Target: Ribosome-associated protein, from Bacteria: MTDEGAASGEPLRLDQFLKLSGVVDSGGHAKVLIQSGEVKVNGETETRRRRKLAGGETVELGGKRMTVPPQPL
Starting binder, an antibody Fv (heavy chain HC, light chain LC): VH: EVQLQQSGPELVKPGASVKISCKASGYTFTKFTMNWVKQSPEKSLEWIGEMFPGLGYATYNQNFKAKATLTVDQSSSTAYMQLKSLTSEDSAVYYCARLSLLNPDTVAFGMDVWGTGTTVTVSS VL: DIQMTQSPASLSASVGATVTITCRTSENVSNSLAWYQQRQGKSPQLLVYAADNLGDGVPSRFSGSGSGTQYSLKINSLQSEDVARYYCQHLFTPPYTFGGGTQLEIK

The two are predicted to dock like this:
Amino acid sequence: MTDEGAASGEPLRLDQFLKLSGVVDSGGHAKVLIQSGEVKVNGETETRRRRKLAGGETVELGGKRMTVPPQPL
Amino acid sequence: EVQLQQSGPELVKPGASVKISCKASGYTFTKFTMNWVKQSPEKSLEWIGEMFPGLGYATYNQNFKAKATLTVDQSSSTAYMQLKSLTSEDSAVYYCARLSLLNPDTVAFGMDVWGTGTTVTVSS
Amino acid sequence: DIQMTQSPASLSASVGATVTITCRTSENVSNSLAWYQQRQGKSPQLLVYAADNLGDGVPSRFSGSGSGTQYSLKINSLQSEDVARYYCQHLFTPPYTFGGGTQLEIK
């Protein structure tokens, strides 16, 4: 697995992760889905769109389960 | 028009490495993931891994972690896959494929655009 | 890894027939199931996503169905251009495995 070109060192927020991973159309859609309780982090519903994510955490939306990449991004 | 143009066929010796390119056009490169798929001569398909160009990292099928390295060049909208330590088992057609959110209401995905394919032949 | 059992491995039918290809998964994939068509010498093309949604430009004679661990692709009014190899794929959790494929022929 390659981390070359890894992010700035600031943790990804949940809304940023959803947007950058290609699972939502926009930040506005990410906000709506998160705040309506459609997103789980580590198996638990998460409603805070600015929740900071660490490498290895799981994010689930609909039928898709994703793993946050290793730190740092 | 959305297109994924792959580099041409490779004939290589065992033990060598190859780097396959996949040039994307017609869409915003960083807003979709890029996947790679191996098609064996027996026509089986294996998912190799997924590159997240907007996040700058990749995830891999465990069976390919020692074989493949996925990278991107955002400035040229090009994804790359390097295959190393080639053996005859690696002779195959390799595809890149874009994963797209096809219905935002149901959060439904599909690999809606596939590359042109790159044939790799490892001669013994 | 989620195992994908696709059947039949090959299928022969007349123009105008209805055919069904099935895909069983070793665990629930929550309708994250796609179908692809690959004509000889061509790249795969998306037919169905999320179990029952047609891809853009796909003729309405194709349909997908299923849930949980059992999914199907149906082709009504089979046409000669439908000669191809068909694959299911789950997109639930990596690795995103494919079924073994089904070769469709016209008899």

Let me begin with the site. The target offered a greasy helical patch (Phe17, Leu20, Ser21), a loop around Val23, His29 on a further helix, and a strand region running from Leu61 through Lys64 and Arg65 to Thr67, with Pro69 just beyond. On the starting binder, HC Phe52, Leu55 and Tyr57 in CDR-H2 covered the helical patch and the Thr67 end. HC Pro104, Val107 and Phe109 in CDR-H3 reached His29, Leu61, Val23 and Lys64. LC Phe92, Thr93 and Tyr96 in CDR-L3 met Gly63, Lys64 and Arg65.

Structures and verdicts alike came from computation, not from the bench. Numbering runs sequentially along each chain. Every trial started from the incumbent, the best design so far.

## Trial 1: HC Val107Trp

This substitution swapped a small nonpolar side chain in CDR-H3 for a large aromatic one. Val107 had packed on the target's Leu61. Predicted effect on affinity: strongly detrimental. The incumbent stayed. The model gave no reliable placement for Trp107, so its contacts can't be read; the extra bulk may simply have been hard to fit beside Leu61.

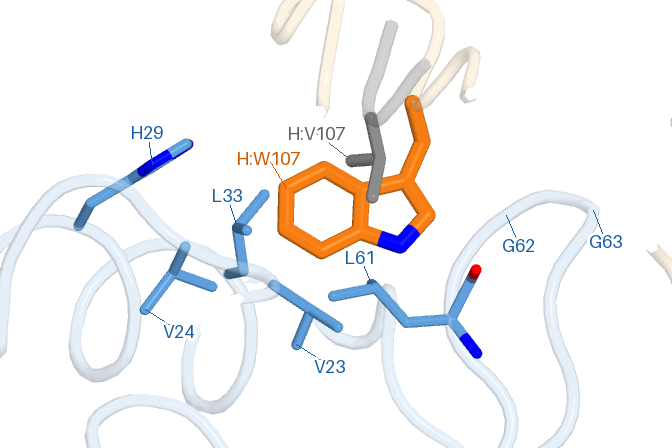
HC Val107Trp, with the old side chain in gray, the new one in orange and target residues, including Leu61, Gly62 and Val23, in blue. Each close-up shows one of several predicted models, with close polar atoms joined by dashes; the text follows the consensus of the predictions, so the two can differ.

## Trial 2: HC Leu55Thr

Leu55, in CDR-H2, had packed on the target's Phe17, Leu20 and Ser21. The substitution put a smaller, more polar residue there. The computed annotation was strongly affinity-reducing, and the incumbent stayed. Thr55 could not be placed with confidence. A likely reason is that threonine offers less nonpolar surface to Phe17 and Leu20.

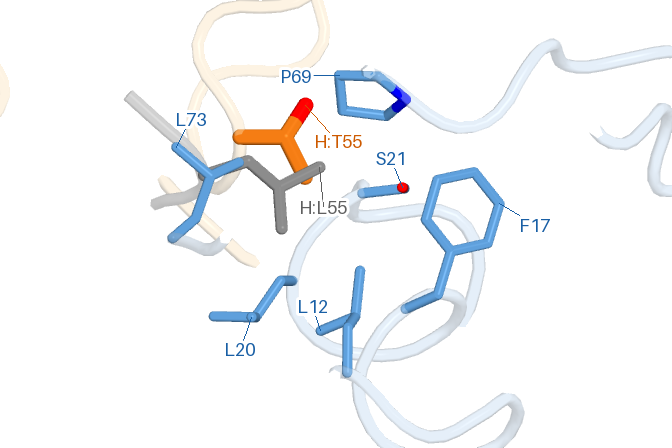
HC Leu55Thr beside target residues Phe17, Leu20 and Ser21.

## Trial 3: HC Leu55Ile

The same position, this time with leucine's isomer. Leu55 was still packing on Phe17, Leu20 and Ser21 of the target. The variant's affinity probably stayed about level with the incumbent's, so the substitution was not carried forward. Ile55 kept all three contacts and added Pro69, while HC Tyr57 lost its side-chain hydrogen bond to the backbone of Thr67. Equal size and greasiness probably explain why the swap was tolerated.

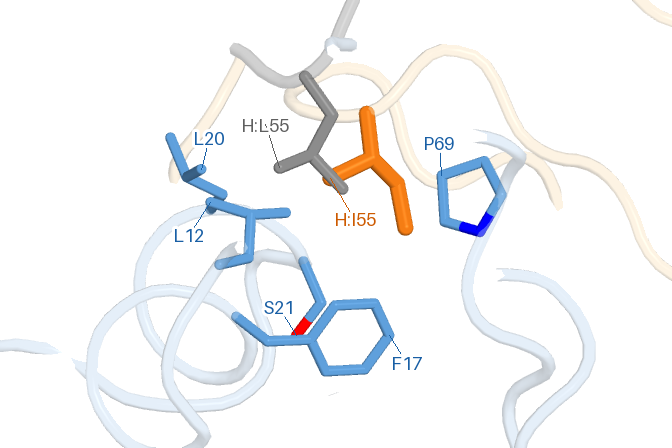
HC Leu55Ile beside target residues Phe17, Leu20, Ser21 and Pro69.

## Trial 4: LC Phe92Val

Over to the light chain. Phe92, in CDR-L3, had packed on the target's Gly63 and shared a backbone-to-backbone hydrogen bond with Arg65. On this prediction, valine would make binding about the same, and the incumbent stayed. Val92 only grazed Gly63 and Lys64. Contacts were lost without a predicted penalty, and the model does not show what made up for them.

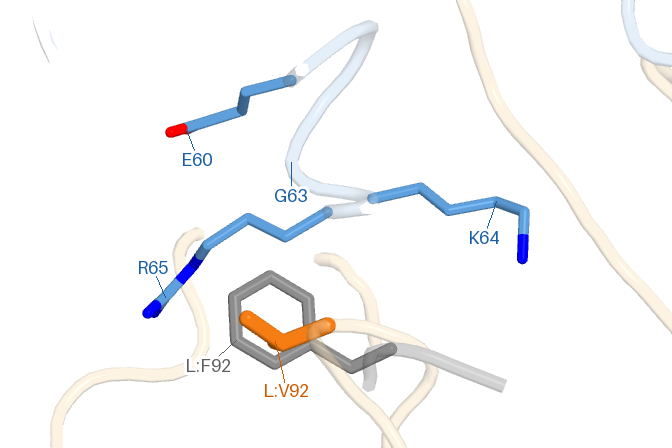
LC Phe92Val beside target residues Gly63, Lys64 and Arg65.

## Trial 5: LC Tyr96Arg

Tyr96, also in CDR-L3, had made a hydrogen bond to the target's Lys64. The substitution replaced a neutral aromatic residue with a positively charged one. According to the prediction, the variant bound the target far worse than the incumbent, which therefore stayed. No trustworthy position emerged for Arg96. Still, two positive charges, Arg96 and Lys64, would be expected to repel each other.

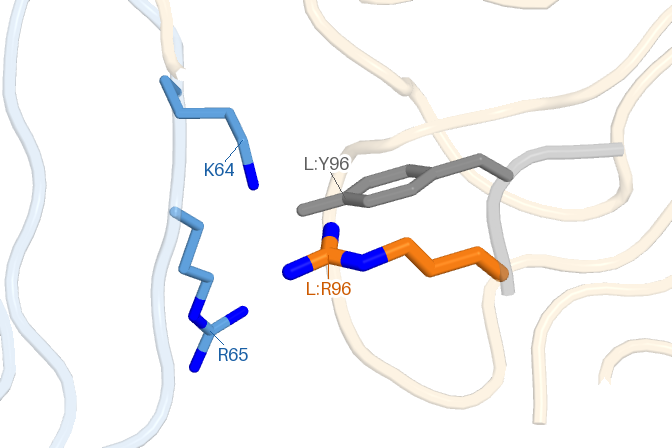
LC Tyr96Arg beside target residues Lys64 and Arg65.

## Trial 6: HC Gly54Pro/LC Ser32Arg

Two substitutions together. Gly54, in CDR-H2, had only brushed the target's Leu20, and Ser32, in CDR-L1, had only brushed Gly63. Once both were made, the binder was expected to grip the target far more loosely than the incumbent, which stayed. Neither new residue was placed reliably, and the pair can't be separated. One possible factor is the arginine's positive charge, arriving in a neighborhood that already held Lys64 and Arg65.

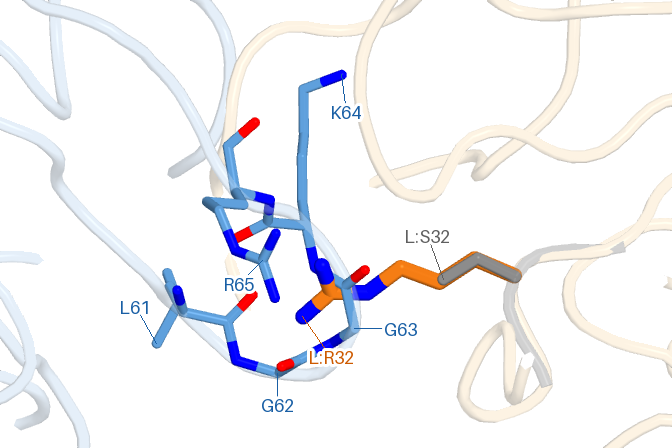
LC Ser32Arg, laid onto the earlier design's pose, beside target residues Gly63, Lys64 and Arg65.

## Trial 7: HC Leu55Val/HC Val107Phe

Both positions had been tried before. Leu55 packed on the target's Phe17, Leu20 and Ser21; Val107 packed on Leu61. Predicted effect on affinity for the pair: detrimental. The incumbent stayed. Neither Val55 nor Phe107 had a dependable placement. Valine is smaller than leucine and phenylalanine larger than valine, so either size change could have hurt, and this trial can't say which did.

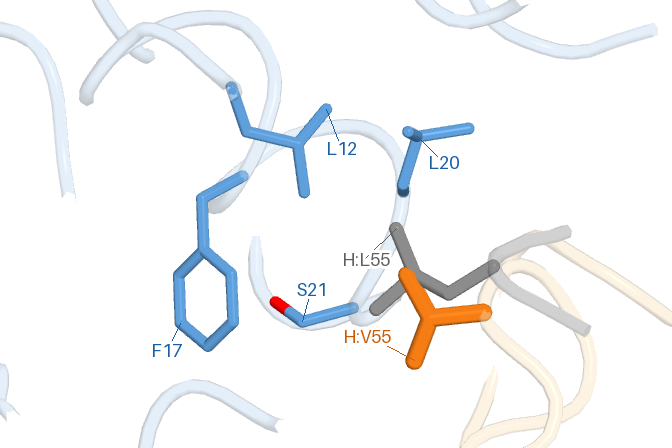
HC Leu55Val beside target residues Phe17, Leu20 and Ser21.

## Trial 8: HC Leu99Ile/LC Leu91Val

These were two quiet aliphatic swaps. Leu99, in CDR-H3, had grazed the target's Lys64, and Leu91, in CDR-L3, had grazed Gly63 and Lys64. The computed annotation for the pair was affinity-reducing, and the incumbent stayed. Ile99 lost touch with the target, while Val91 behaved much like Leu91. The whole pose shifted: HC Lys31, Tyr57 and Leu101 picked up Asp25, Pro70 and Val23, but Tyr57 lost its hydrogen bond to Thr67, Pro104 its packing on His29 and Phe109 its packing on Lys64. Those losses may have outweighed the gains.

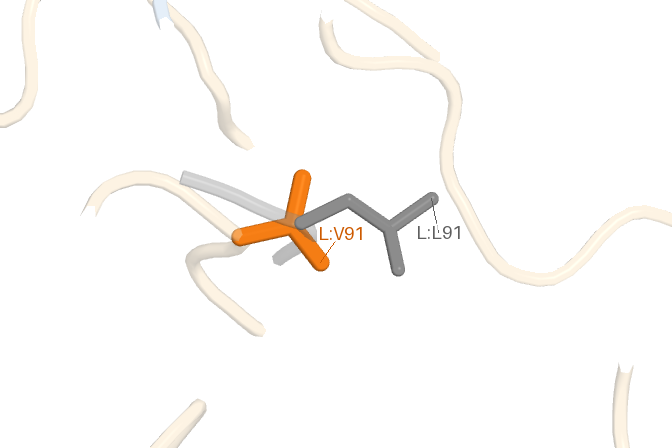
LC Leu91Val, with no target residue close enough to be drawn.

## Trial 9: HC Gly56Ser/LC Ser30Asp

Neither Gly56, in CDR-H2, nor Ser30, in CDR-L1, had held any steady contact with the target. The pair's affinity probably sank far below the incumbent's, so the incumbent stayed. Neither Ser56 nor Asp30 could be placed with confidence. The contacts do not explain this result.

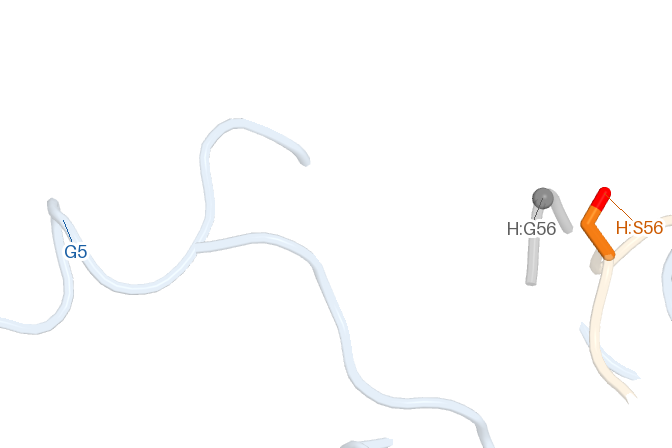
HC Gly56Ser, with target residue Gly5 nearby.

## Trial 10: HC Gly54Phe/HC Leu101Ile

Gly54 had barely met the target's Leu20, and Leu101, in CDR-H3, had lightly touched Val23, Val24 and Asp25. On this prediction, the pair would make binding about the same, and the incumbent stayed. Phe54 now packed on Leu20, and Ile101 still skimmed Val23 and Asp25. HC Tyr57 gained Pro70 but lost its hydrogen bond to Thr67, and Pro104 came away from His29. Perhaps the new nonpolar packing roughly paid for those losses.

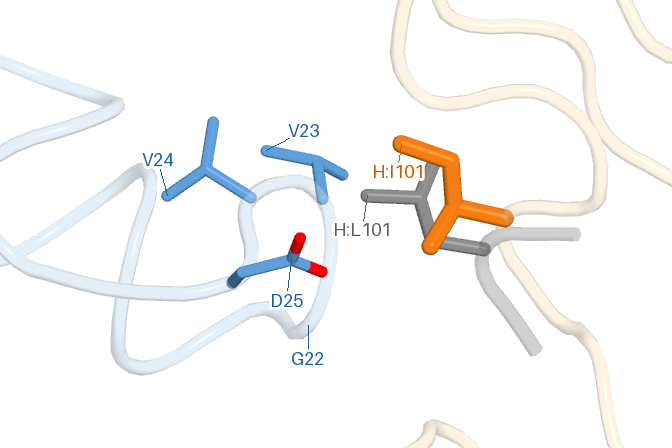
HC Leu101Ile beside target residues Val23, Val24 and Asp25.

## Trial 11: HC Val107Pro

Back to position 107, where Val107 packed on the target's Leu61. The substitution brought in proline, nonpolar and compact but rigid. According to the prediction, the variant bound the target far better than the incumbent, and Pro107 was carried forward. Yet in this model Pro107 held no steady contact with the target. Its rigidity may have helped to set the shape of the loop, but the contacts alone do not account for the gain.

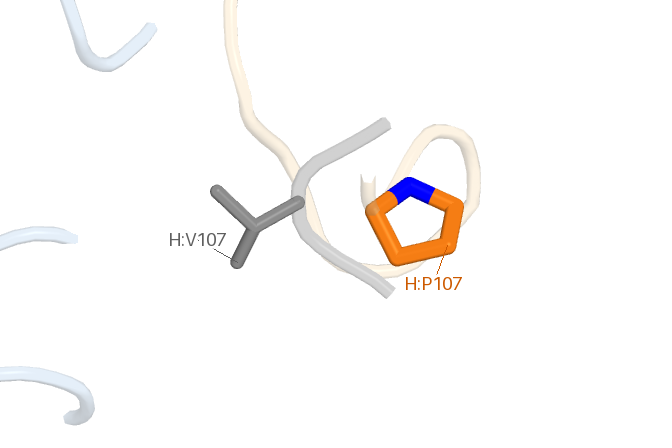
HC Val107Pro, with the old binder laid onto the new pose and no target residue close enough to be drawn.

## Trial 12: LC Leu91Gln/LC Phe92Tyr

In the new incumbent, Leu91 made no steady contact and Phe92 only grazed the target's Gly63. Once both substitutions were made, the binder was expected to grip the target more tightly than the incumbent, so both were carried forward. Gln91 touched Gly63 and Lys64 lightly. Tyr92 packed on Arg65 and shared a backbone-to-backbone hydrogen bond with it. An aromatic ring against arginine is a plausible contributor, though the pair was never split.

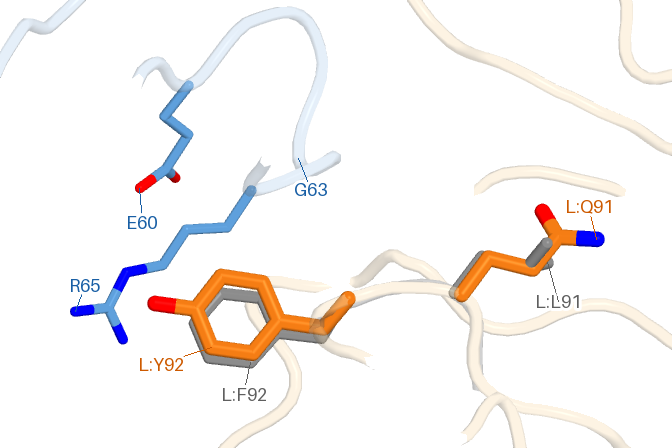
LC Phe92Tyr and LC Leu91Gln, with the old binder laid onto the new pose, beside target residues Gly63 and Arg65.

## Trial 13: HC Tyr57Trp

Tyr57 now packed on the target's Pro69, Pro70 and Leu73. The substitution exchanged one aromatic residue for a larger one. Effect on affinity: essentially none expected. The incumbent stayed. Trp57 kept both prolines and let go of Leu73. Either aromatic ring probably suits this proline-rich surface.

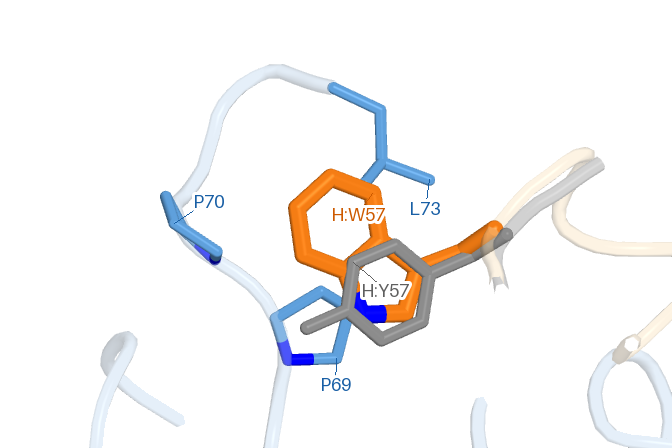
HC Tyr57Trp beside target residues Pro69, Pro70 and Leu73.

## Trial 14: HC Pro107Glu

By now Pro107 was modelled packing on the target's Leu33, Glu38, Leu61 and Gly62. The substitution placed a negative charge there. The computed annotation was strongly affinity-reducing, and the incumbent stayed. Glu107 held on to Leu61 but sat close to Glu38, and like charges repel, which is the likely trouble. Elsewhere, HC Lys31 lost its contacts with Asp25, and HC Leu55 lost a backbone-to-backbone hydrogen bond with Leu20.

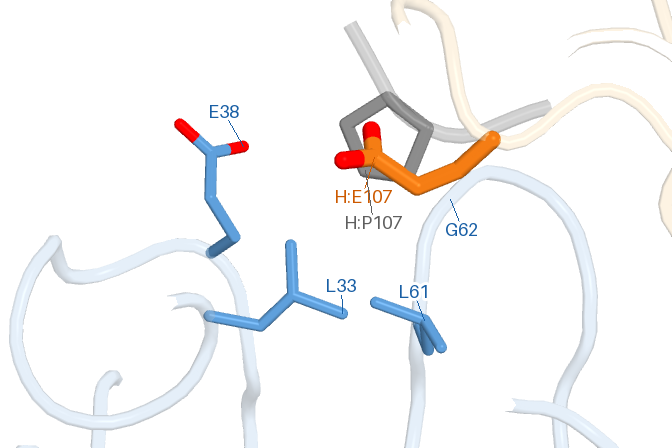
HC Pro107Glu beside target residues Leu33, Glu38, Leu61 and Gly62.

## Trial 15: HC Thr33Pro/HC Pro104Arg

Thr33, in CDR-H1, had skimmed the target's Ser21, Gly22 and Val23; Pro104 had skimmed His29 and Leu33. The pair's affinity probably rose above the incumbent's, and both substitutions were carried forward. Pro33 packed on Gly22. Arg104 packed on Asp25 and His29, formed a salt bridge with Asp25 and made a hydrogen bond to His29 through its own backbone. LC Tyr92 also gained Gly63. The same Lys31 and Leu55 contacts disappeared as in the previous trial, but here the opposite charges of Arg104 and Asp25 may have compensated.

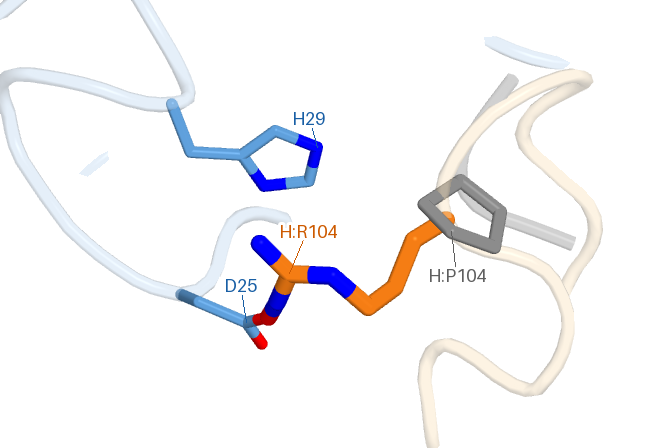
HC Pro104Arg beside target residues Asp25 and His29.

## Trial 16: HC Leu99Ala/LC Tyr92Phe

Leu99 now packed on the target's Lys64. Tyr92 packed on Gly63 and Arg65 and kept its backbone-to-backbone bond with Arg65. On this prediction, the pair would make binding much weaker, and the incumbent stayed. Ala99 reached nothing steadily, probably because it is so small. Phe92 kept Arg65 but lost Gly63, and Arg104 lost its backbone hydrogen bond to His29. The two substitutions' shares can't be told apart.

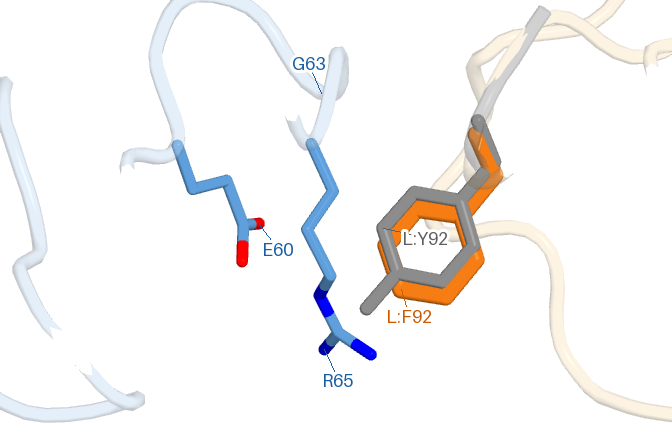
LC Tyr92Phe beside target residues Gly63 and Arg65.

## Trial 17: HC Arg104Pro/LC Gln91Leu

This pair returned two positions to their starting residues. Arg104 held Asp25 and His29 as described, and Gln91 lightly touched Gly63 and Lys64. According to the prediction, the variant bound the target worse than the incumbent, which stayed. Pro104 kept the backbone hydrogen bond to His29 but had no charge to offer Asp25, a likely part of the loss. Leu91 touched the same residues as Gln91.

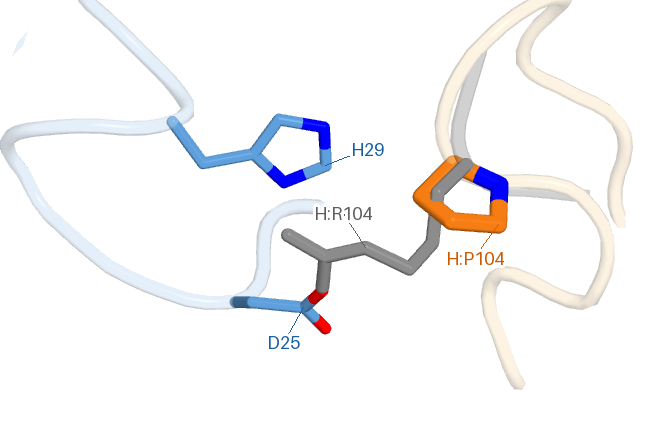
HC Arg104Pro beside target residues Asp25 and His29.

## Trial 18: HC Pro33Ala

Pro33 packed on the target's Gly22. The substitution, made alone, trimmed it to alanine. Once it was made, the binder was expected to grip the target more loosely than the incumbent, which stayed. Ala33 merely brushed Ser21. The smaller side chain probably offered too little surface to hold Gly22.

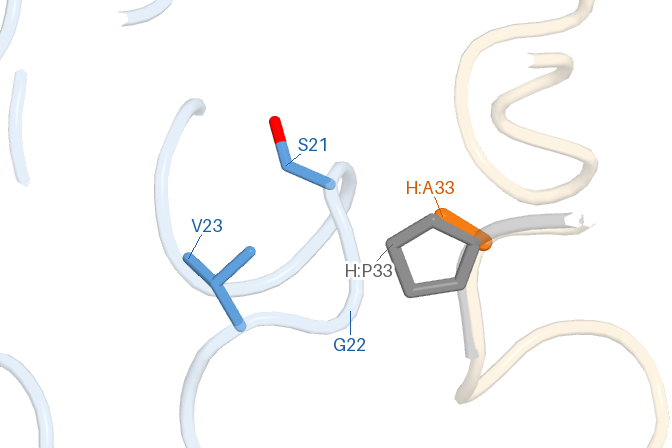
HC Pro33Ala beside target residues Ser21 and Gly22.

## After the trials

The overall best was the incumbent from trial 15, carrying HC Thr33Pro, Pro104Arg and Val107Pro with LC Leu91Gln and Phe92Tyr. It was predicted to bind far better than the starting design.

Final design: VH: EVQLQQSGPELVKPGASVKISCKASGYTFTKFPMNWVKQSPEKSLEWIGEMFPGLGYATYNQNFKAKATLTVDQSSSTAYMQLKSLTSEDSAVYYCARLSLLNRDTPAFGMDVWGTGTTVTVSS VL: DIQMTQSPASLSASVGATVTITCRTSENVSNSLAWYQQRQGKSPQLLVYAADNLGDGVPSRFSGSGSGTQYSLKINSLQSEDVARYYCQHQYTPPYTFGGGTQLEIK

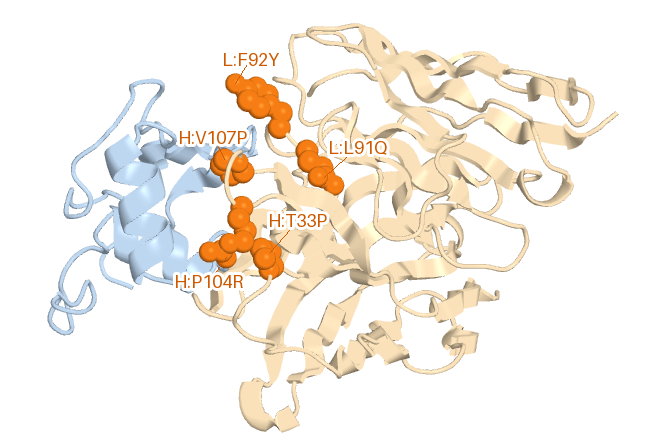
The whole final complex, target in pale blue and binder in pale orange, with the side chains that differ from the start shown as orange spheres.

## What this target wants from a binder

The predictions favor a large aliphatic residue at HC 55, against Phe17, Leu20 and Ser21: leucine and isoleucine served equally, and threonine failed. At HC 107, near Leu61 and Glu38, they favor proline and argue against tryptophan and glutamate; phenylalanine also fared badly, but only in a pair. HC 57 should be aromatic, facing Pro69 and Pro70. HC 33 does better with proline than with alanine.

At HC 104, arginine looks well matched to Asp25, though it was only ever tested alongside other substitutions. The same caution covers leucine at HC 99 over Lys64, and tyrosine at LC 92 by Arg65. LC 96 should stay tyrosine rather than arginine, because Lys64 is already positive. In short, the predictions favor nonpolar bulk on the helical patch, aromatics by the prolines and positive charge at Asp25. They advise against adding positive charge beside Lys64 or negative charge beside Glu38.